A phenylalanine sits in a loop of the target, a DUF4843 domain-containing protein from Hymenobacteraceae, at a site that mixes aromatic and charged side chains. A 90-residue minibinder is modelled against this site. All structures and outcomes here are computed, not measured.

Target sequence: MIKKIGLFLCIGVSVLMSSCKNEEVIPNLDKEVRLNFPFEYWPSNKTQFELSPKYTHLIKFNKTNYSGLTSIKLYSAMATEVVGDTAELELFNITDNTAVANSLLMASTPSLSYQLVQSSNIINELPNKEIDLGIRLKSKKGQFVYARTPVLVLSRN

Starting binder: GSYLNSFSKSELKLFKKKGKLFKKIIKKAEYVEDDEDSFYYVINKKDLKKNNVSGEDIFKFLMYLYKDSGVEKMALIKPDNNIKIYFEYD

Predicted complex (target, then binder):
Amino acid sequence: MIKKIGLFLCIGVSVLMSSCKNEEVIPNLDKEVRLNFPFEYWPSNKTQFELSPKYTHLIKFNKTNYSGLTSIKLYSAMATEVVGDTAELELFNITDNTAVANSLLMASTPSLSYQLVQSSNIINELPNKEIDLGIRLKSKKGQFVYARTPVLVLSRN
Amino acid sequence: GSYLNSFSKSELKLFKKKGKLFKKIIKKAEYVEDDEDSFYYVINKKDLKKNNVSGEDIFKFLMYLYKDSGVEKMALIKPDNNIKIYFEYD
Repeated sequence: MIKKIGLFLCIGVSVLMSSCKNEEVIPNLDKEVRLNFPFEYWPSNKTQFELSPKYTHLIKFNKTNYSGLTSIKLYSAMATEVVGDTAELELFNITDNTAVANSLLMASTPSLSYQLVQSSNIINELPNKEIDLGIRLKSKKGQFVYARTPVLVLSRN
Repeated sequence: GSYLNSFSKSELKLFKKKGKLFKKIIKKAEYVEDDEDSFYYVINKKDLKKNNVSGEDIFKFLMYLYKDSGVEKMALIKPDNNIKIYFEYD
């Protein structure tokens, strides 16, 4: 009876605690947080970097709101209209009016064949404060290039 | 500037073939003057699905319609049940 009672209490406590409404108070943070830029599709034919339009920015980003981060990487699907052109994309710190170092993504694709491209880890290139982030895009040869669904991926150990 | 030379032959063929359908969808769309130098269309995703038209195709067609208007920035933005096609003069 002691083994049944002891097992029942351990199971009962575990079940009751796992069904508690306060699962959020247990420190079990997601290993990956995805912050999507709020646009699906952006074409540009400019040969110099231009910031993405109004309504396409990540507003009030602050890396210090995420504990234990080890990595921040930029991802985007990118395509070129014509073979031999190159799409170039970078993360831009709107608040400080500067490009985020090491955030450059490049793609040269068969016509309208999207390639998923990622940056190196840029965690140390972002300041410890609240900023607004945008995407800058250009075409090396001045034909249309495309960015789809850029995402900032924050990772923990 | 004008970006007419940036449309492929297949895109131009699509615009000839489906231009009336695209204009019909755009006519139903909400048109919003956002500020002095920007505007956008709001298109219901149901209308796109009903007509078997992608938001990308309508966006490209609108880019074509505005090719000589002085529009320099544009984006397809995905709100919940709609798409927003945003245009900005330089």

Each candidate is built from the template, meaning the best design so far.

## Leucine 76

How does L76Y rate as a change to binding? Harmful, the prediction says. In the template, binder L76 on strand 3 pairs its backbone with target E40 and Y41 and rests against Y41. The candidate cannot be placed reliably on the target, perhaps because the larger ring disrupts this pairing.

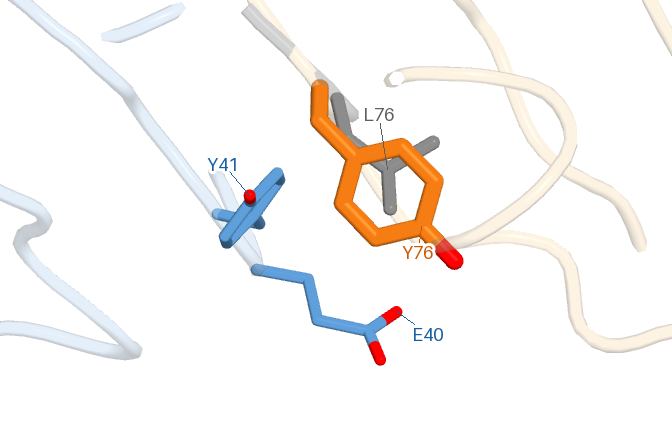
L76Y is overlaid on the template's pose, with the old side chain gray, the new one orange, and target E40 and Y41 blue. Here and below, any dashes link polar atoms that lie close in one sampled model; some don't hold up in repeat predictions, and the text doesn't count them.

## Lysine 73 and glutamate 88

How does K73M/E88Q stack up against the template? Roughly level in predicted binding. Methionine still lies against target E50 and P53 but lacks lysine's hydrogen bond to the target's L51 backbone. Binder E88 only grazes the target, and glutamine makes no lasting contact. Neither charge seems essential, and the template stays.

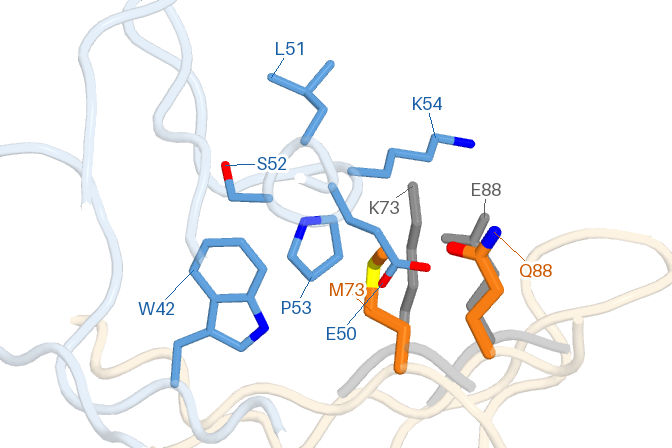
K73M/E88Q is shown with target E50, L51, P53 and K54.

## Glutamate 11

Is E11T better, worse or the same for binding? Better, as modelled, and it becomes the template. Binder E11, on helix 1, sits near target E81, so a neutral threonine plausibly relieves repulsion, though it makes no steady contact here. The binder shifts, bringing its F59 onto target R148 and its L62 onto target Y41, while its Y3 and S6 leave target F144.

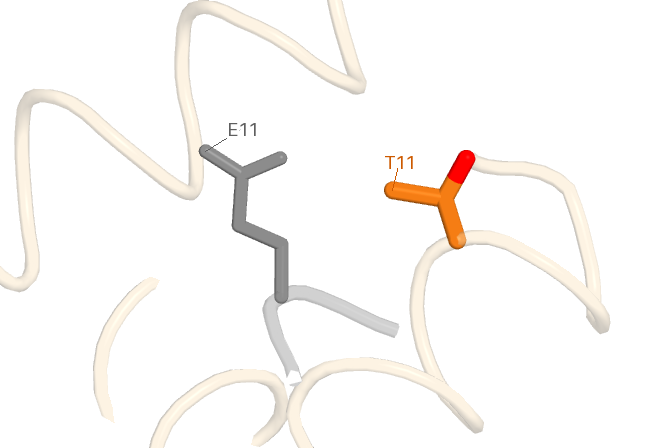
E11T is shown with the old binder laid onto the new pose and no target residue close enough to draw.

## Methionine 63

What is M63Q expected to do to binding? Most likely harm it. Binder M63, on helix 3, nestles against target L112 and Y146. Glutamine adds a hydrogen bond to Y146 but loses L112 and a backbone hydrogen bond to target Y41. The salt bridge from binder E56 to target R148 also goes. A polar amide seems a poor substitute for methionine here.

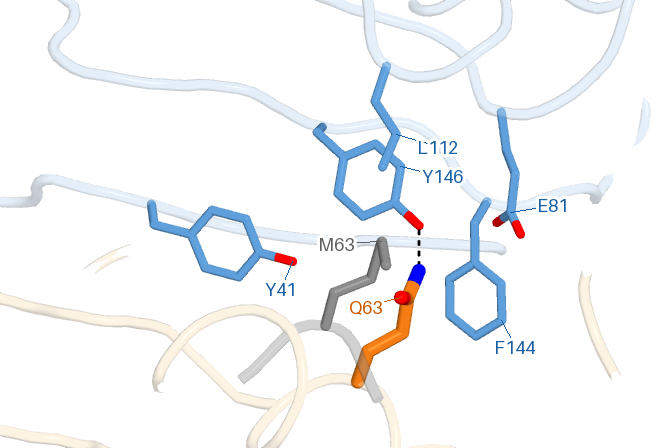
M63Q is shown with target Y41, L112, F144 and Y146.

## Lysine 67 and glutamate 72

Where does K67Y/E72A stand against the template? Far behind in predicted binding, with no dependable pose. In the template, binder K67 pairs with target E81 and touches F144, while binder E72 pairs with target K46. Removing two salt bridges is a likely cause, though the substitutions cannot be judged separately.

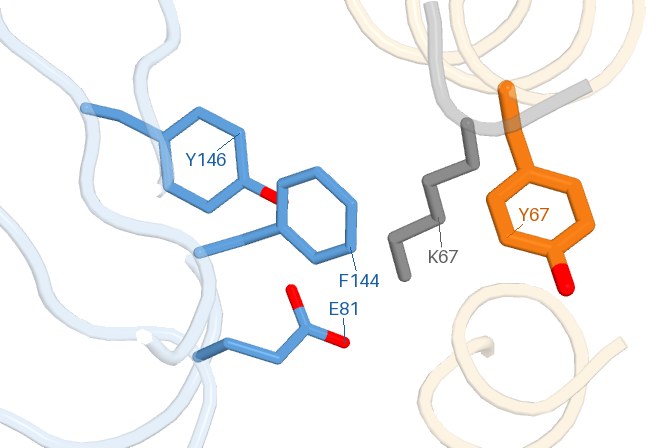
K67Y is overlaid on the template's pose beside target E81, F144 and Y146.

## Methionines 63 and 74

Is M63W/M74L predicted to bind better, worse or the same? Worse. Tryptophan meets target F144 in place of L112 and Y146, and binder position 74 trades packing against target P43 for a backbone hydrogen bond to W42. The pose shifts, and binder F59 leaves target R148. Tryptophan's bulk may be responsible, but it is not tested alone.

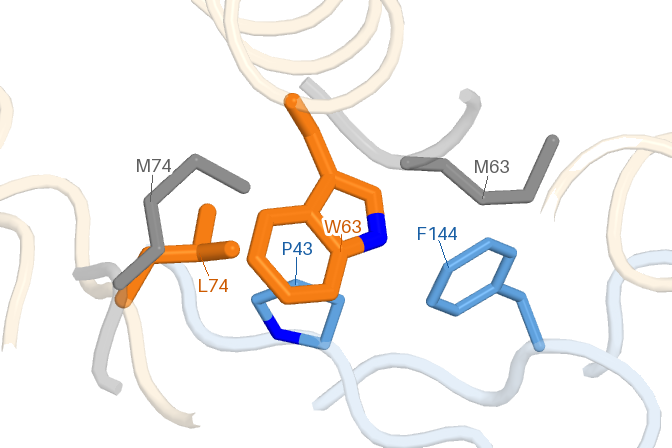
M63W/M74L is shown near target P43 and F144, with the old binder laid onto the new pose.

## Aspartate 47 and isoleucine 77

How does D47L/I77M rate for binding? Highly beneficial, by prediction, and both substitutions carry forward. On strand 3, methionine keeps isoleucine's contacts with target Y55 and T56 and also reaches F39. Binder position 47 has no steady target contact before or after.

The pose shifts: binder Y3 returns to target F144, and binder N5 and S6 hydrogen-bond to target Q143 and N45, although binder D34 loses target K54. Methionine's reach is an appealing explanation, but the gain belongs to the pair.

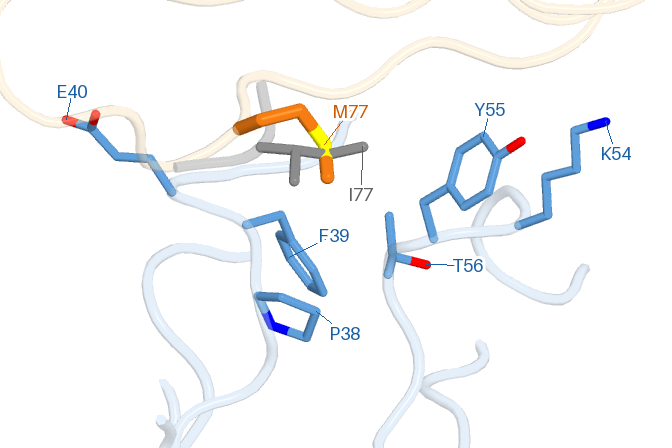
I77M is shown with target F39, Y55 and T56.

## Lysine 60 and glutamate 88

How does K60E/E88D compare with the template? Far behind in computed binding, and without a reliable placement. Binder K60 normally bridges to target E81 and lies along Y146, whereas binder E88 only brushes the target. Reversing the charge beside E81 is therefore the likelier culprit.

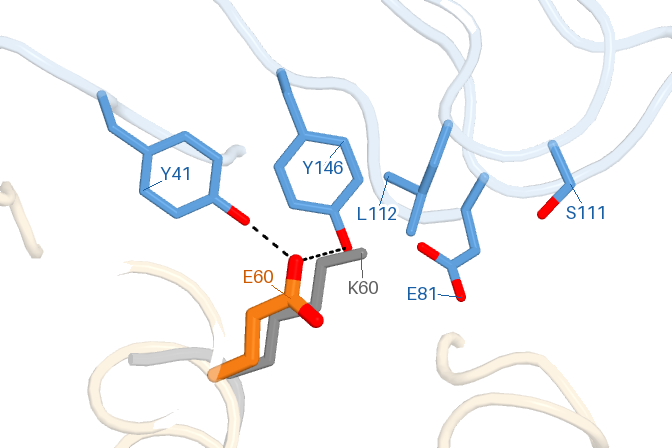
K60E is shown with target Y41, E81 and Y146.

## Phenylalanine 7

Is F7K better, worse or the same for binding? Far worse, as predicted. In the template, binder F7 leans on target F144. Lysine finds no steady partner, and nearby binder Y3, N5 and S6 each lose a contact. The ring probably helps seat this whole loop.

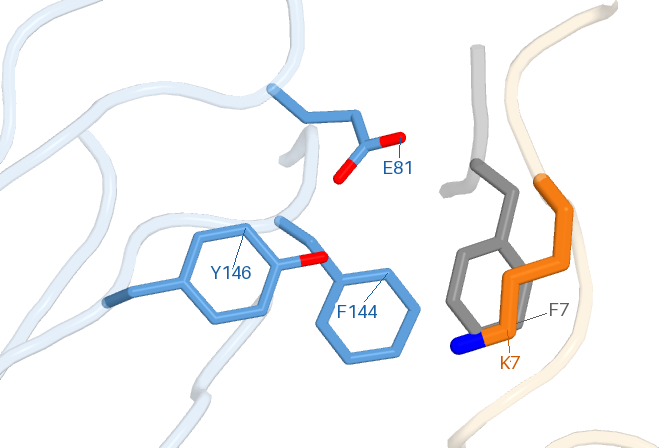
F7K is shown with target E81, F144 and Y146.

## Methionine 77

What is the expected effect of M77L on binding? Neutral, most likely, so methionine stays. Leucine keeps target Y55 but gives up F39 and T56, while binder D34 replaces D37 in a salt bridge to target K54. Reaching F39 thus seems insufficient to explain the gain from D47L/I77M.

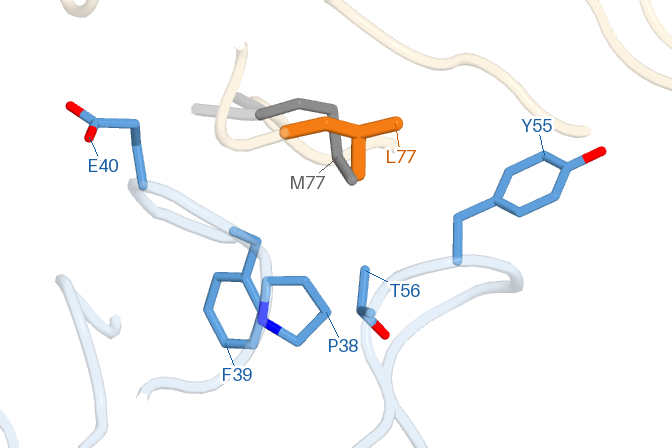
M77L is shown with target F39, Y55 and T56.

## Tyrosine 3 and methionine 63

How does Y3L/M63S stack up against the template? Behind it in modelled binding. Binder Y3 and M63 both touch target F144, and M63 also covers target P43. Neither smaller replacement holds a contact. Lost nonpolar packing probably explains the decline, though each substitution's share is unknown.

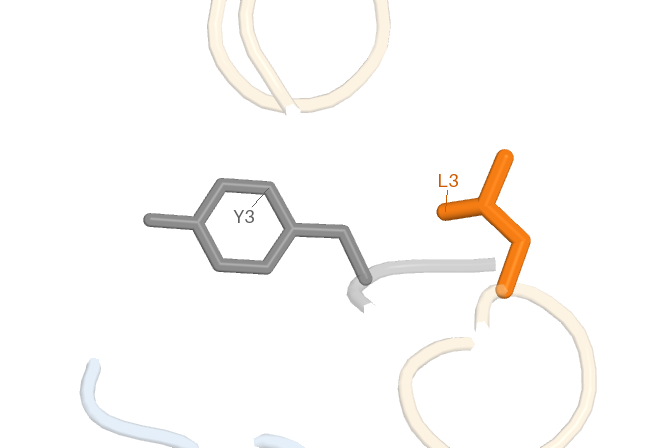
Y3L is shown with the old binder laid onto the new pose and no target residue within drawing range.

## Phenylalanine 7 again

Is F7M expected to bind better, worse or the same? Worse. Methionine still touches target F144, while binder E56 loses contact with target Y114. A flexible nonpolar chain seems to replace the ring only partly, at less cost than charged lysine.

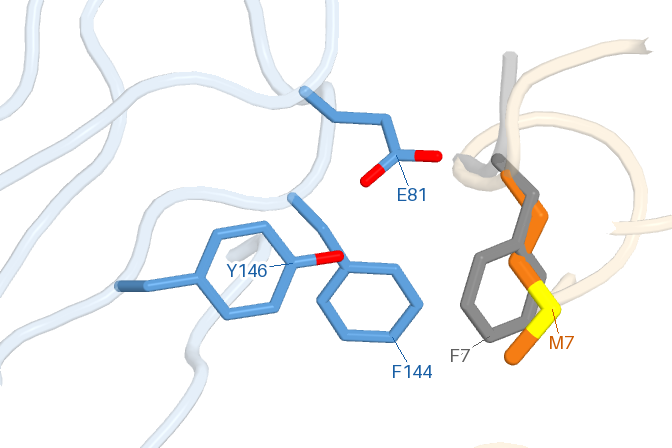
F7M is shown with target E81, F144 and Y146.

## Glycine 55

How does G55E rate as a change to binding? Beneficial in the prediction, and it joins the template. Neither residue holds a target contact. Elsewhere, binder D34 regains its salt bridge to target K54, and binder N5 loses its hydrogen bond to target Q143. These contacts do not clearly explain the gain; replacing flexible glycine may steady helix 3.

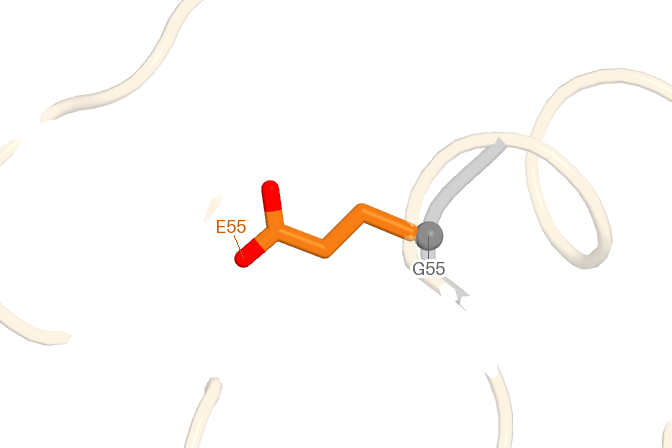
G55E is shown with no target residue near enough to draw.

## Lysine 60 again

Where does K60Q stand against the template? Behind it in predicted binding. Glutamine hydrogen-bonds to target Y146 but forfeits lysine's packing there and its salt bridge to target E81. Together with K60E/E88D, this suggests that the position favors a positive charge.

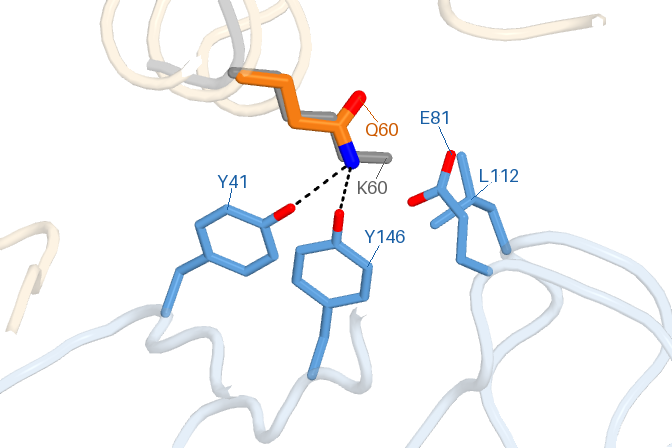
K60Q is shown with target Y41, E81 and Y146.

## Phenylalanine 7 and leucine 76

Is F7M/L76K better, worse or the same for binding? Far worse, as computed. Binder M7 still touches target F144. Binder K76 keeps the backbone pairing and adds a salt bridge to target E40, but brings its charge close to target R148. F7M alone costs less on an earlier template, hinting that lysine adds a penalty, perhaps through repulsion.

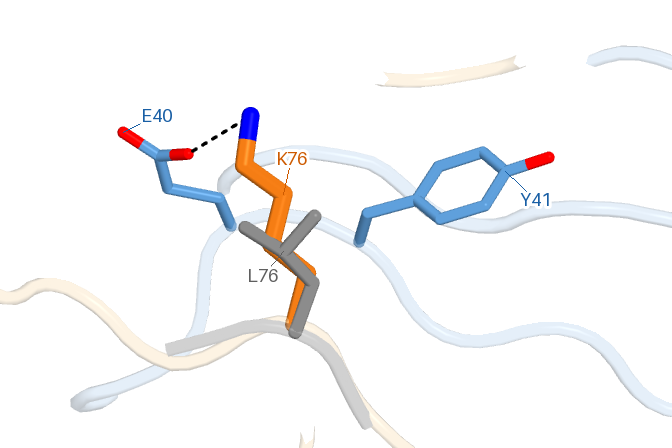
L76K is shown with target E40 and Y41.

## What does this target want?

The best design carries E11T/D47L/G55E/I77M. It is predicted to bind far better than the start, with a confidently modelled interface in which binder T11 now hydrogen-bonds to target E81.

Final binder: GSYLNSFSKSTLKLFKKKGKLFKKIIKKAEYVEDDEDSFYYVINKKLLKKNNVSEEDIFKFLMYLYKDSGVEKMALMKPDNNIKIYFEYD

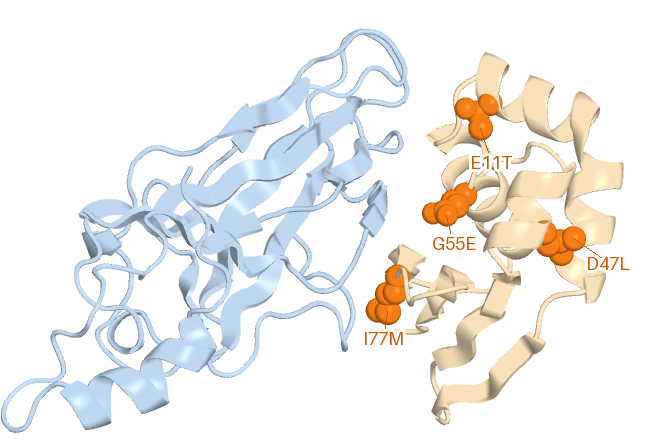
The final complex is shown with the target pale blue, the binder pale orange, and side chains that differ from the start as orange spheres.

The predictions favor nonpolar cover for target F144, supplied by an aromatic ring at binder position 7 and methionine at 63, alongside Y3. On strand 3, they favor leucine at 76, its backbone paired with target E40 and Y41, and either methionine or leucine at 77 against target Y55. Near target E81, they prefer lysine at binder position 60 and neutral threonine at 11. Binder K67 and E72 are worth keeping, as are L47 and E55, although these last two have no direct contact to explain their value.

The changes to avoid are acidic side chains facing target E81, tyrosine or lysine at binder position 76, loss of the ring at 7, and polar or very bulky residues at 63. A new hydrogen bond or salt bridge does not, by itself, mean better predicted binding.